The site on this target, a putative pterin-4-alpha-carbinolamine dehydratase from Actinomycetes, posed a problem of mixed chemistry. Acids and bases lay among small strand residues, beside a loop bearing a tryptophan. An antibody covering such a surface had to shield its nonpolar parts from water without stranding its polar groups.

The target sequence was: MAESRTPLDDGTIQTRLDELPDWHGDRSGITRVVELPSFPEAIAVVDAVAQVAEEMDHHPDIDIRWRTLTFHNVTYTENAVTALDLELARRIDDVVARHSG

The starting antibody Fv was: VH: DVQLQESGPSLVKPSQTLSLTCSVTGDSVSRDMWSWIRKFPGNRLEYMGFVMEGDYTEYNPSLKSRISITRDTSKNQYYLDLNSVTTEDTATYYCANIQDGYWGQGTLVTVSA VL: DIVLTQSPATLSVTPGNSVSLSCRASQSVRIYLHWYQQKSHESPRLLIKYTYVRMSGIPSRFSGSGSGTDFTLSINSVETEDFGMYFCQQTDLLPYTFGGGTKLEIK

Predicted complex (target, then binder):
């Protein structure tokens, strides 16, 4: 997994983001904003994402503002986006899809 | 489809209270955040405030104690009361759910003697 | 209050050309910056939410970018129905505020 923590350049990140159309950003971090129908549903998504993050040992920043969630992924030890951040984004998308129907 | 429609007087005299109603169809005012916004002559928009679940309100400090926003969940309506109006309160008033991007048609209220 | 400054105040463009509209915030609003279109005698129409998120039914020629204090609405290949007023709005800090608007008009 050492290679998965290697900083990616902006060109690689933008190519990978083509496959993650709900995510935006650059080398400094990638972000997705999602609204859920209610606050309890937003919290359920946060709980599910927490389990993914623990499994990966790689965690997003999560902002909870009522029923709006903001996920921000960056590898702080590298001060850059890495492959782990992109995989986390893919896993977060799966969680969101299952909870928003 | 969600629809919002403002109703109330189009003319109010200075020092009176401006009272408007927003009627909502296609969604419930018992949930979410319901706002009032106004547009002055010259295209300046001002966010006035909101009411939401639990009858929690937040108001623009510029309106201080002059404003009250309330709701009636049984009628699926929410209301604006703006006390002690002056000619500077002449504007087009919109009700809106800004979270989902639903706006009423707008109603022009003129304050004049 | 957070002041949103839009520039230019008026933008004249020939249909088919692309334009960029600027919104600058007096302090960071993070990603809580939204774009509206308002045509004469109509209510505002939400185009872009949270800097990037195009609302359902909004043509793909509209896109948003930026973060923090500097934000841009881009319109690729402007069409005649795009002319009107454009406002930015922030919802990061109460009271929520709007920019002064940019008028997009035909050249």
């Amino acid at each position: 997994m050492a290679e998965s923590r290697t900083p990616l350049d902006d060109g690689t990140i933008q190519t990978r983001l083509d496959e993650l159309p709900d995510w935006h950003g650059d080398r400094s971090g990638i972000t997705r904003v999602v609204e859920l129908p209610s606050f309890p549903e937003a919290i359920a998504v946060v709980d599910a994402v927490a389990q993914v993050a623990e499994e990966m040992d790689h965690h997003p920043d999560i902002d909870i503002r009522w029923r709006t969630l903001t996920f921000h992924n960056v590898t702080y030890t590298e001060n850059a986006v890495t492959a782990l951040d992109l995989e986390l984004a893919r896993r977060i998308d799966d969680v969101v899809a299952r909870h928003s129907g | 489809d969600v629809q919002l429609q403002e109703s109330g007087p189009s003319l109010v005299k200075p020092s009176q209270t401006l009272s408007l109603t927003c009627s909502v169809t296609g969604d419930s005012v018992s949930r979410d955040m319901w706002s009032w916004i106004r547009k002055f002559p010259g295209n300046r928009l001002e966010y006035m405030g909101f009411v939401m679940e639990g009858d929690y309100t937040e108001y623009n400090p510029s309106l201080k104690s002059r404003i009250s926003i309330t709701r009636d969940t049984s009628k699926n309506q929410y209301y604006l009361d703006l006390n002690s109006v002056t000619t500077e309160d002449t504007a087009t008033y919109y009700c809106a759910n800004i979270q989902d991007g639903y706006w009423g048609q707008g109603t022009l209220v003129t304050v004049s003697a | 209050d957070i002041v949103l400054t839009q520039s230019p105040a008026t933008l004249s463009v020939t249909p088919g050309n692309s334009v960029s509209l600027s919104c600058r915030a007096s302090q960071s609003v993070r990603i809580y910056l939204h774009w509206y279109q308002q045509k004469s005698h109509e209510s505002p129409r939400l185009l872009i939410k949270y800097t990037y998120v195009r609302m359902s039914g909004i043509p793909s020629r509209f896109s948003g970018s930026g973060s923090g204090t500097d934000f841009t609405l881009s319109i690729n290949s402007v069409e005649t129905e795009d002319f009107g007023m454009y406002f930015c709005q922030q919802t990061d800090l109460l009271p929520y505020t709007f920019g002064g608007g940019t008028k997009l008009e035909i050249k």

Numbering is sequential along each chain. Antibody residues carry the label VH or VL, and unlabelled residues belong to the target. All structures and changes in binding came from a computer model's assessment of predicted interfaces, with nothing measured.

At the start, VH met the loop residues Trp66 and Arg67, while VL covered the strands around Val33, Asp63, Arg65 and Thr68. Both chains reached Glu35. Each design was compared with its parent, the best sequence up to that point.

## Design 1: VL 31, 32 and 52

Swapping VL isoleucine 31 to threonine, tyrosine 32 to arginine and tyrosine 52 to asparagine gave a far poorer predicted binder, with no reliable pose. The old side chains had rested on Val33, Arg65 and His24, respectively, and VL Tyr32 had hydrogen-bonded to Asp63. Lost packing and a positive charge beside Arg65 were both plausible causes.

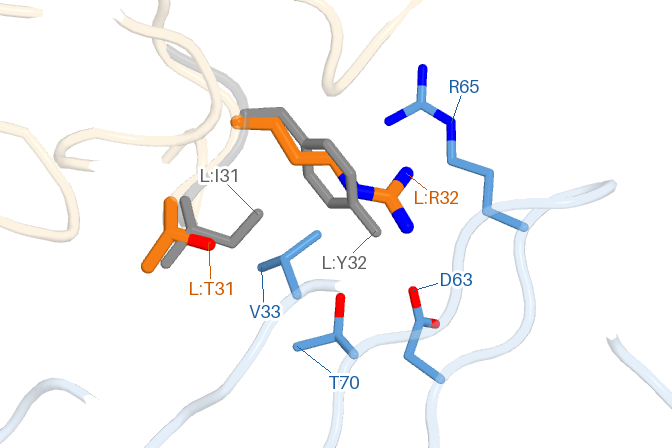
VL tyrosine 32 to arginine and isoleucine 31 to threonine are overlaid on the parent's pose near Val33, Asp63 and Arg65, with old side chains gray, new ones orange and target residues blue. Throughout, dashed lines are the polar contacts of just the one model drawn; the text follows the consensus of the predictions, so the two can differ.

## Design 2: VH 32, VL 31 and 52

VH aspartate 32 to asparagine, with VL isoleucine 31 to histidine and tyrosine 52 to tryptophan, made a better predicted binder and the new parent. VL His31 kept the contact with Val33 and also packed against and hydrogen-bonded to Thr70. The broader ring of VL Trp52 spanned His24 and Thr31. VH Asn32 stayed on Trp66 but gave up a salt bridge to Arg67. Wider strand coverage probably helped, though no swap was tested alone.

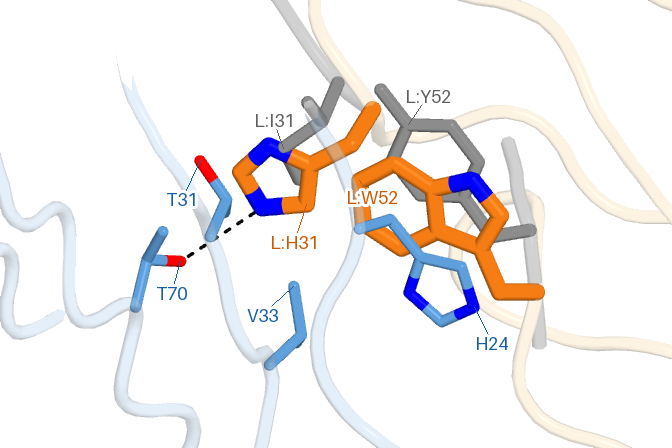
VL isoleucine 31 to histidine and tyrosine 52 to tryptophan are shown with His24, Thr31, Val33 and Thr70.

## Design 3: VH 32 and 33, VL 31 and 92

A far poorer predicted binder came from VH asparagine 32 to serine and methionine 33 to phenylalanine, with VL histidine 31 to asparagine and aspartate 92 to asparagine. No dependable pose emerged. The swaps altered neighbours of Trp66, removed the ring covering Val33 and Thr70, and neutralized an acid near Arg65, so the cause remained open.

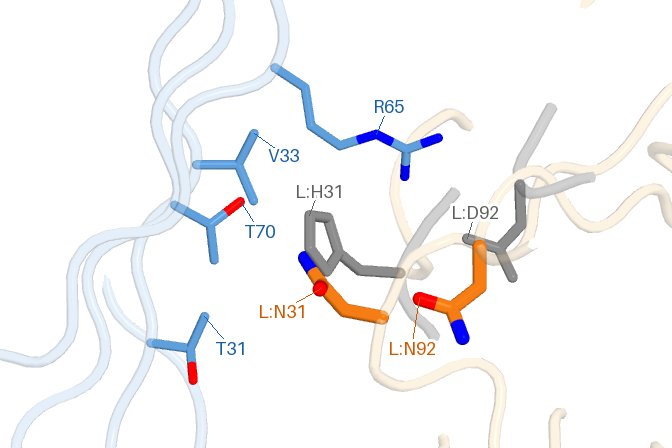
VL histidine 31 to asparagine and aspartate 92 to asparagine appear with Val33, Arg65 and Thr70.

## Design 4: VH 99, VL 50 and 52

With VH glutamine 99 to phenylalanine, VL tyrosine 50 to asparagine and VL tryptophan 52 to aspartate, the antibody was a much poorer predicted binder and could not be placed confidently. VH Gln99 and VL Tyr50 had both hydrogen-bonded to Glu35. Phenylalanine could not do so, and the short VL replacements presumably left the strands less covered.

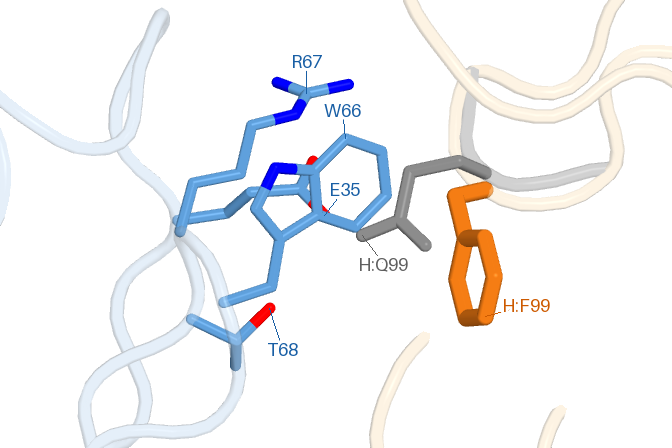
VH glutamine 99 to phenylalanine is laid onto the parent's pose beside Glu35, Trp66, Arg67 and Thr68.

## Design 5: VH 100, VL 32, 91 and 92

VH aspartate 100 to lysine was combined with VL tyrosine 32 to lysine, threonine 91 to tyrosine and aspartate 92 to asparagine. The result was a far poorer predicted binder of uncertain pose. VH Asp100 had paired with Arg67, and all three VL residues had contacted Arg65. Adding positive charge near these arginines may have been costly, as may the added bulk at VL 91.

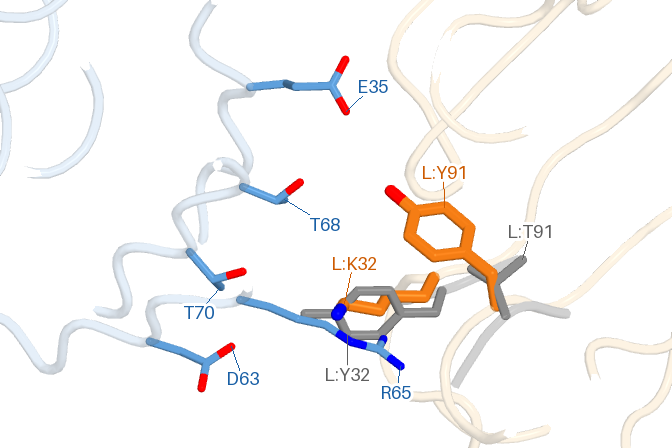
VL tyrosine 32 to lysine and threonine 91 to tyrosine are superimposed on the parent's pose near Asp63 and Arg65.

## Design 6: VL 49, 50 and 52

Changing VL lysine 49 to arginine, tyrosine 50 to asparagine and tryptophan 52 to asparagine yielded a much poorer predicted binder, without a trustworthy pose. Arginine retained the charge that had paired VL Lys49 with Glu35. The likelier liability was the loss of the rings lying across His24, Thr31, Val33 and Thr68.

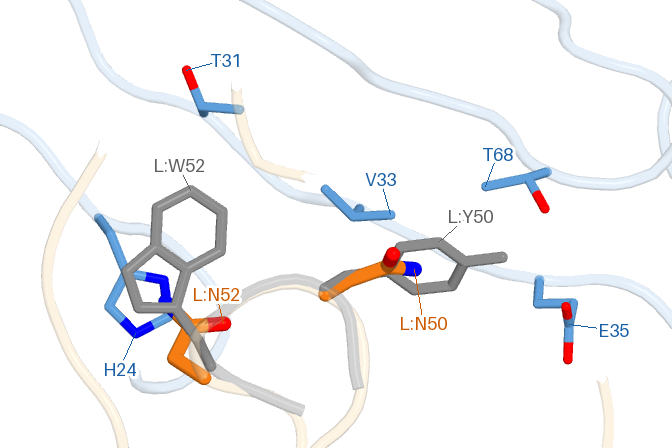
VL tyrosine 50 to asparagine and tryptophan 52 to asparagine are set on the parent's pose with His24, Val33, Glu35 and Thr68.

## Design 7: VH 32 and 99, VL 32 and 92

VH asparagine 32 to tryptophan and glutamine 99 to lysine, alongside VL tyrosine 32 to aspartate and aspartate 92 to glutamate, produced a far poorer predicted binder. Its pose was unresolved. Both old VH residues had touched Trp66, and VL Tyr32 had lain against Arg65 while bonding to Asp63. An acid in that tyrosine's place might have repelled Asp63, among other disruptions.

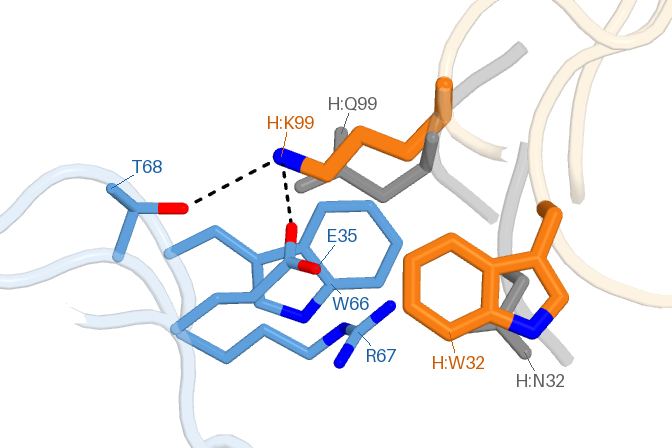
VH glutamine 99 to lysine and asparagine 32 to tryptophan are drawn with Glu35, Trp66 and Arg67.

## Design 8: VH 100, VL 49 and 52

Swapping VH aspartate 100 to tyrosine, VL lysine 49 to asparagine and VL tryptophan 52 to lysine gave a much poorer predicted binder that found no convincing pose. The charges that had formed salt bridges with Arg67 and Glu35 were gone, together with the ring over His24 and Thr31. Any of these losses could have mattered.

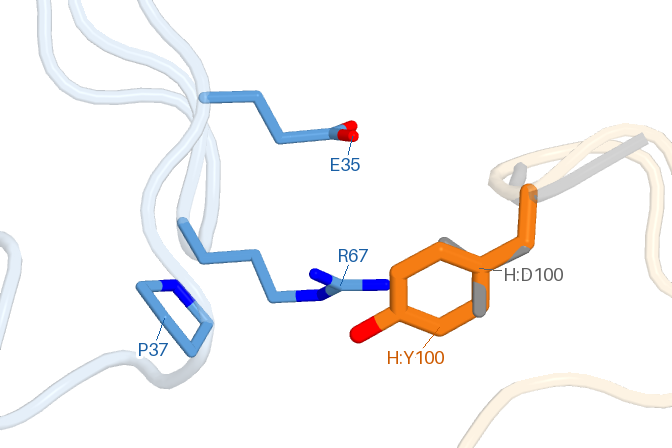
VH aspartate 100 to tyrosine is overlaid on the parent's pose near Glu35, Pro37 and Arg67.

## Design 9: VL 31, 32, 53 and 91

VL histidine 31 to proline, tyrosine 32 to tryptophan, valine 53 to lysine and threonine 91 to serine made a poorer predicted binder. VL Pro31 held Val33 but lost Thr70, and VL Ser91 only grazed Arg65, where threonine had made a backbone hydrogen bond. VL Trp32 stayed against Arg65 and exchanged the Asp63 bond for packing on Thr68. Neither residue at VL 53 steadily touched the target.

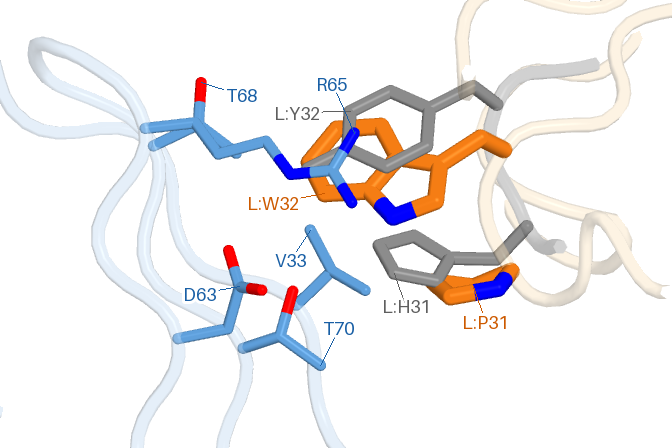
VL tyrosine 32 to tryptophan and histidine 31 to proline are shown among Val33, Asp63, Arg65, Thr68 and Thr70.

## Design 10: VL 32

On its own, VL tyrosine 32 to tryptophan gave a better predicted binder, which became the parent. The larger ring again covered Arg65 and Thr68, apparently more than repaying the lost hydrogen bond to Asp63. Tryptophan's broad, electron-rich face generally suits arginine. The previous design's setback thus seemed to stem from its other swaps.

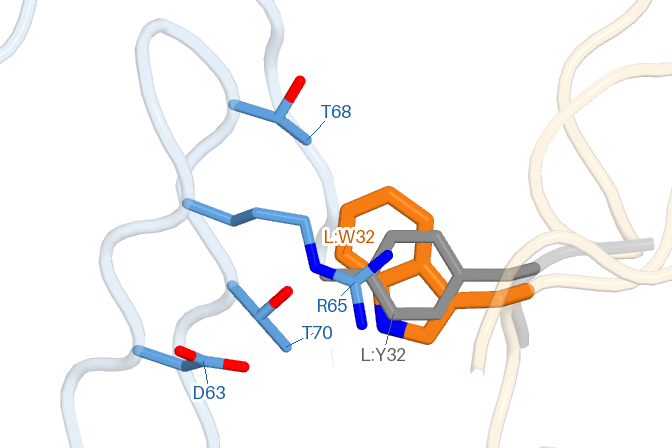
VL tyrosine 32 to tryptophan is seen with Asp63, Arg65, Thr68 and Thr70.

## Design 11: VL 92

The single swap of VL aspartate 92 to proline left a far poorer predicted binder. In the current parent, the aspartate held Arg65 through a salt bridge and a backbone hydrogen bond. Proline scarcely reached it, and the neighbouring backbone bond from VL Thr91 also vanished. Proline probably distorted the loop as well as removing its charge.

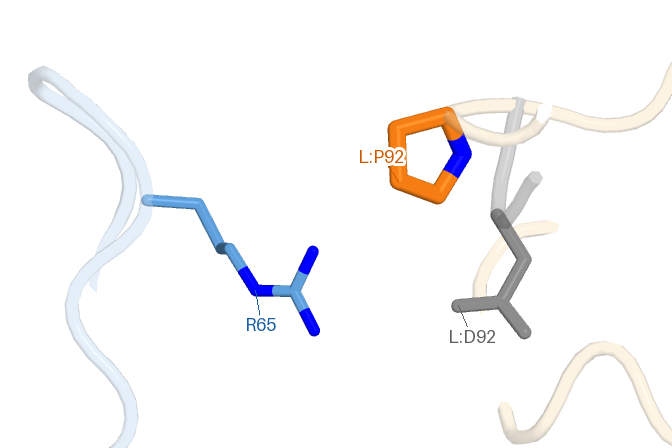
VL aspartate 92 to proline is shown beside Arg65.

## Design 12: VH 55 and 98, VL 30 and 53

VH aspartate 55 to glycine and isoleucine 98 to leucine, with VL arginine 30 to isoleucine and valine 53 to isoleucine, produced a better predicted binder and were carried forward. VL Ile53 reached Val33, which valine had not. Removing VL Arg30 sacrificed a salt bridge to Asp63 but took a like charge away from Arg65. Neither VH position made steady contact.

Elsewhere, hydrogen bonds from VL Tyr50 to Glu35 and from the VL Thr91 backbone to Arg65 disappeared. Added packing and reduced repulsion may have outweighed these losses, but the contributions could not be separated.

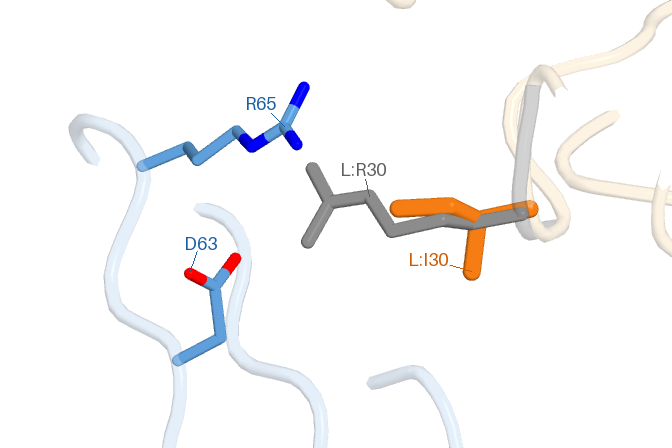
VL arginine 30 to isoleucine appears with Asp63 and Arg65.

## Design 13: VH 32, VL 31 and 50

Together, VH asparagine 32 to arginine, VL histidine 31 to threonine and VL tyrosine 50 to phenylalanine gave a much poorer predicted binder. VH Asn32 had touched Trp66 and hydrogen-bonded to Arg67, whereas arginine merely brought a like charge near Arg67. VL Thr31 lost Thr70 and hardly met Val33. VL Phe50 still packed well but lacked the hydroxyl to bond with Thr68.

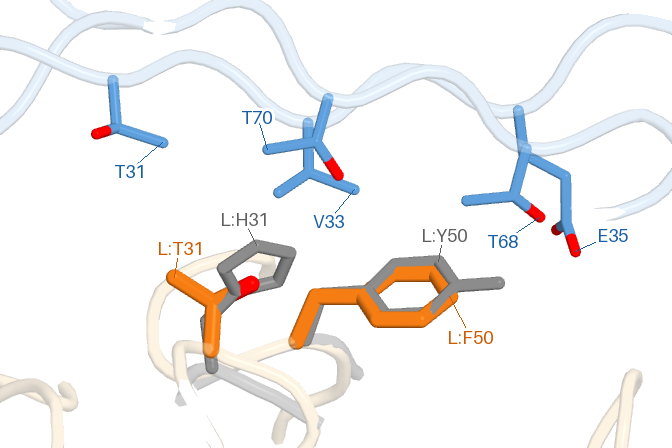
VL tyrosine 50 to phenylalanine and histidine 31 to threonine are drawn with Val33, Glu35, Thr68 and Thr70.

## Design 14: VL 50

VL tyrosine 50 to glutamate, made alone, resulted in a far poorer predicted binder. Glutamate touched Val33 but lost both the packing and the hydrogen bond with Thr68. A charge probably fitted badly against valine and near Glu35, and the return of the VL Thr91 backbone bond to Arg65 did not compensate.

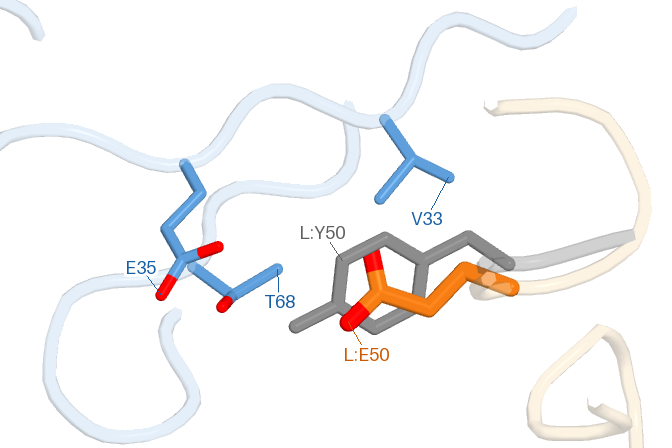
VL tyrosine 50 to glutamate is shown with Val33, Glu35 and Thr68.

## Design 15: VL 50

With VL tyrosine 50 to methionine, the antibody was a poorer predicted binder, though by less than with glutamate. Methionine preserved the packing on Val33 and Thr68, and VL Trp52 gained contact with Val33, but the hydrogen bond to Thr68 was lost. Nonpolar bulk seemed to supply only part of what tyrosine offered.

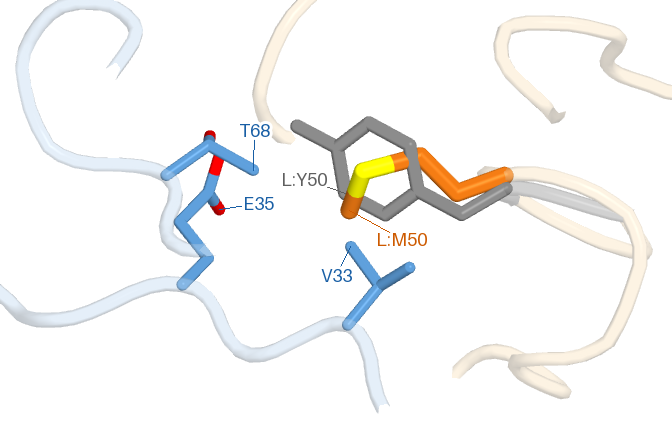
VL tyrosine 50 to methionine is seen beside Val33, Glu35 and Thr68.

## Design 16: VH 32, VL 50, 52 and 92

A far poorer predicted binder followed from VH asparagine 32 to aspartate with VL tyrosine 50 to histidine, tryptophan 52 to arginine and aspartate 92 to leucine. New polar contacts formed: VH Asp32 with Arg67, VL His50 with Glu35 and VL Arg52 with His24. These apparently could not replace the hydrogen bond to Thr68, the packing on Thr31 and the salt bridge to Arg65, although VL Leu92 kept its backbone bond.

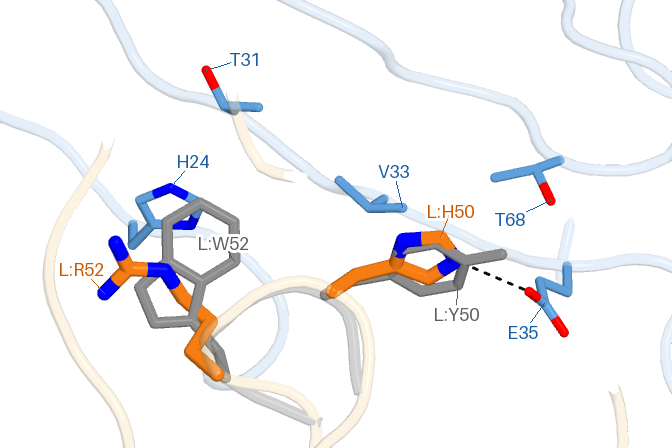
VL tyrosine 50 to histidine and tryptophan 52 to arginine appear with His24, Thr31, Val33, Glu35 and Thr68.

## Design 17: VL 29, 52 and 53

VL valine 29 to isoleucine, tryptophan 52 to phenylalanine and isoleucine 53 to lysine made a poorer predicted binder. The smaller ring kept His24 but missed Thr31, VL Lys53 left Val33, and VL 29 remained out of contact. VL Tyr50 regained its bond to Glu35, while VH Asn32 slipped off Trp66. Reduced packing was the likely cost.

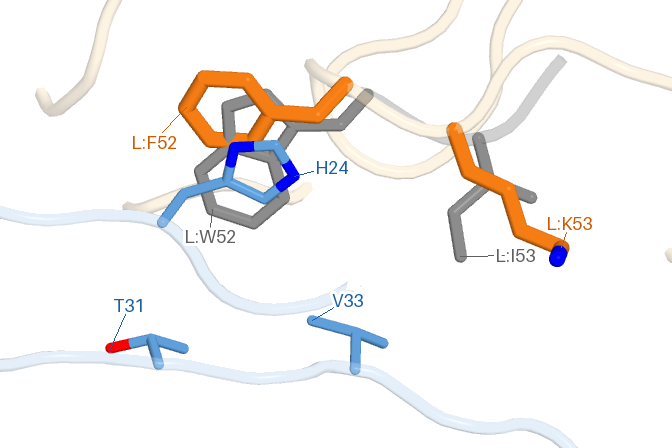
VL tryptophan 52 to phenylalanine and isoleucine 53 to lysine are shown with His24, Thr31 and Val33.

## Design 18: VL 29, 31 and 96

Swapping VL valine 29 to isoleucine, histidine 31 to leucine and tyrosine 96 to phenylalanine gave a much poorer predicted binder. VL Leu31 retained Val33 but abandoned Thr70, and the other two positions had no steady contact before or after. VH Gln99 left Trp66 and VL Asp92 lost its backbone bond to Arg65, while VL Tyr50 engaged Glu35. These scattered shifts pointed to no single cause.

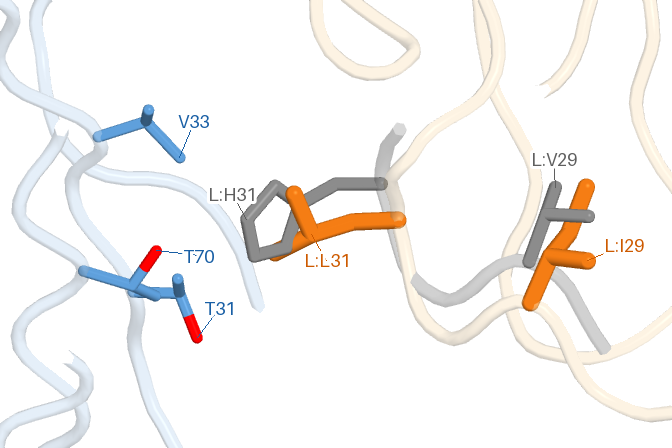
VL histidine 31 to leucine and valine 29 to isoleucine are drawn with Thr31, Val33 and Thr70.

## What the site favored

Design 12 was the best overall, a far better predicted binder than the starting antibody, with a confidently modelled interface. It retained the swaps of designs 2, 10 and 12.

Its sequence was: VH: DVQLQESGPSLVKPSQTLSLTCSVTGDSVSRNMWSWIRKFPGNRLEYMGFVMEGGYTEYNPSLKSRISITRDTSKNQYYLDLNSVTTEDTATYYCANLQDGYWGQGTLVTVSA VL: DIVLTQSPATLSVTPGNSVSLSCRASQSVIHWLHWYQQKSHESPRLLIKYTWIRMSGIPSRFSGSGSGTDFTLSINSVETEDFGMYFCQQTDLLPYTFGGGTKLEIK

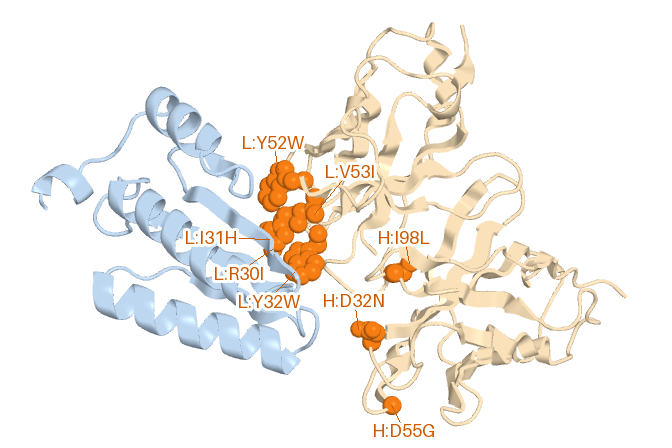
The final complex shows the target in pale blue, the antibody in pale orange and side chains that differ from the start as orange spheres.

The predictions favored broad rings over the strands, with polar groups matched to nearby threonines. Single swaps gave the clearest evidence: tryptophan at VL 32 against Arg65 and Thr68, tyrosine at VL 50 to cover Val33 and bond to Thr68, and aspartate rather than proline at VL 92 facing Arg65. Combined swaps supported histidine at VL 31 for Thr70, tryptophan at VL 52 for His24 and Thr31, and nonpolar isoleucine at VL 53 for Val33.

VL Lys49 and VH Gln99 supplied polar partners for Glu35, while VH Asn32, Met33 and Met52 surrounded Trp66, although none was tested alone. The predictions argued against shrinking the VL rings or replacing them with charged side chains, placing positive charge beside Arg65 or Arg67, and trading established packing for extra polar contacts.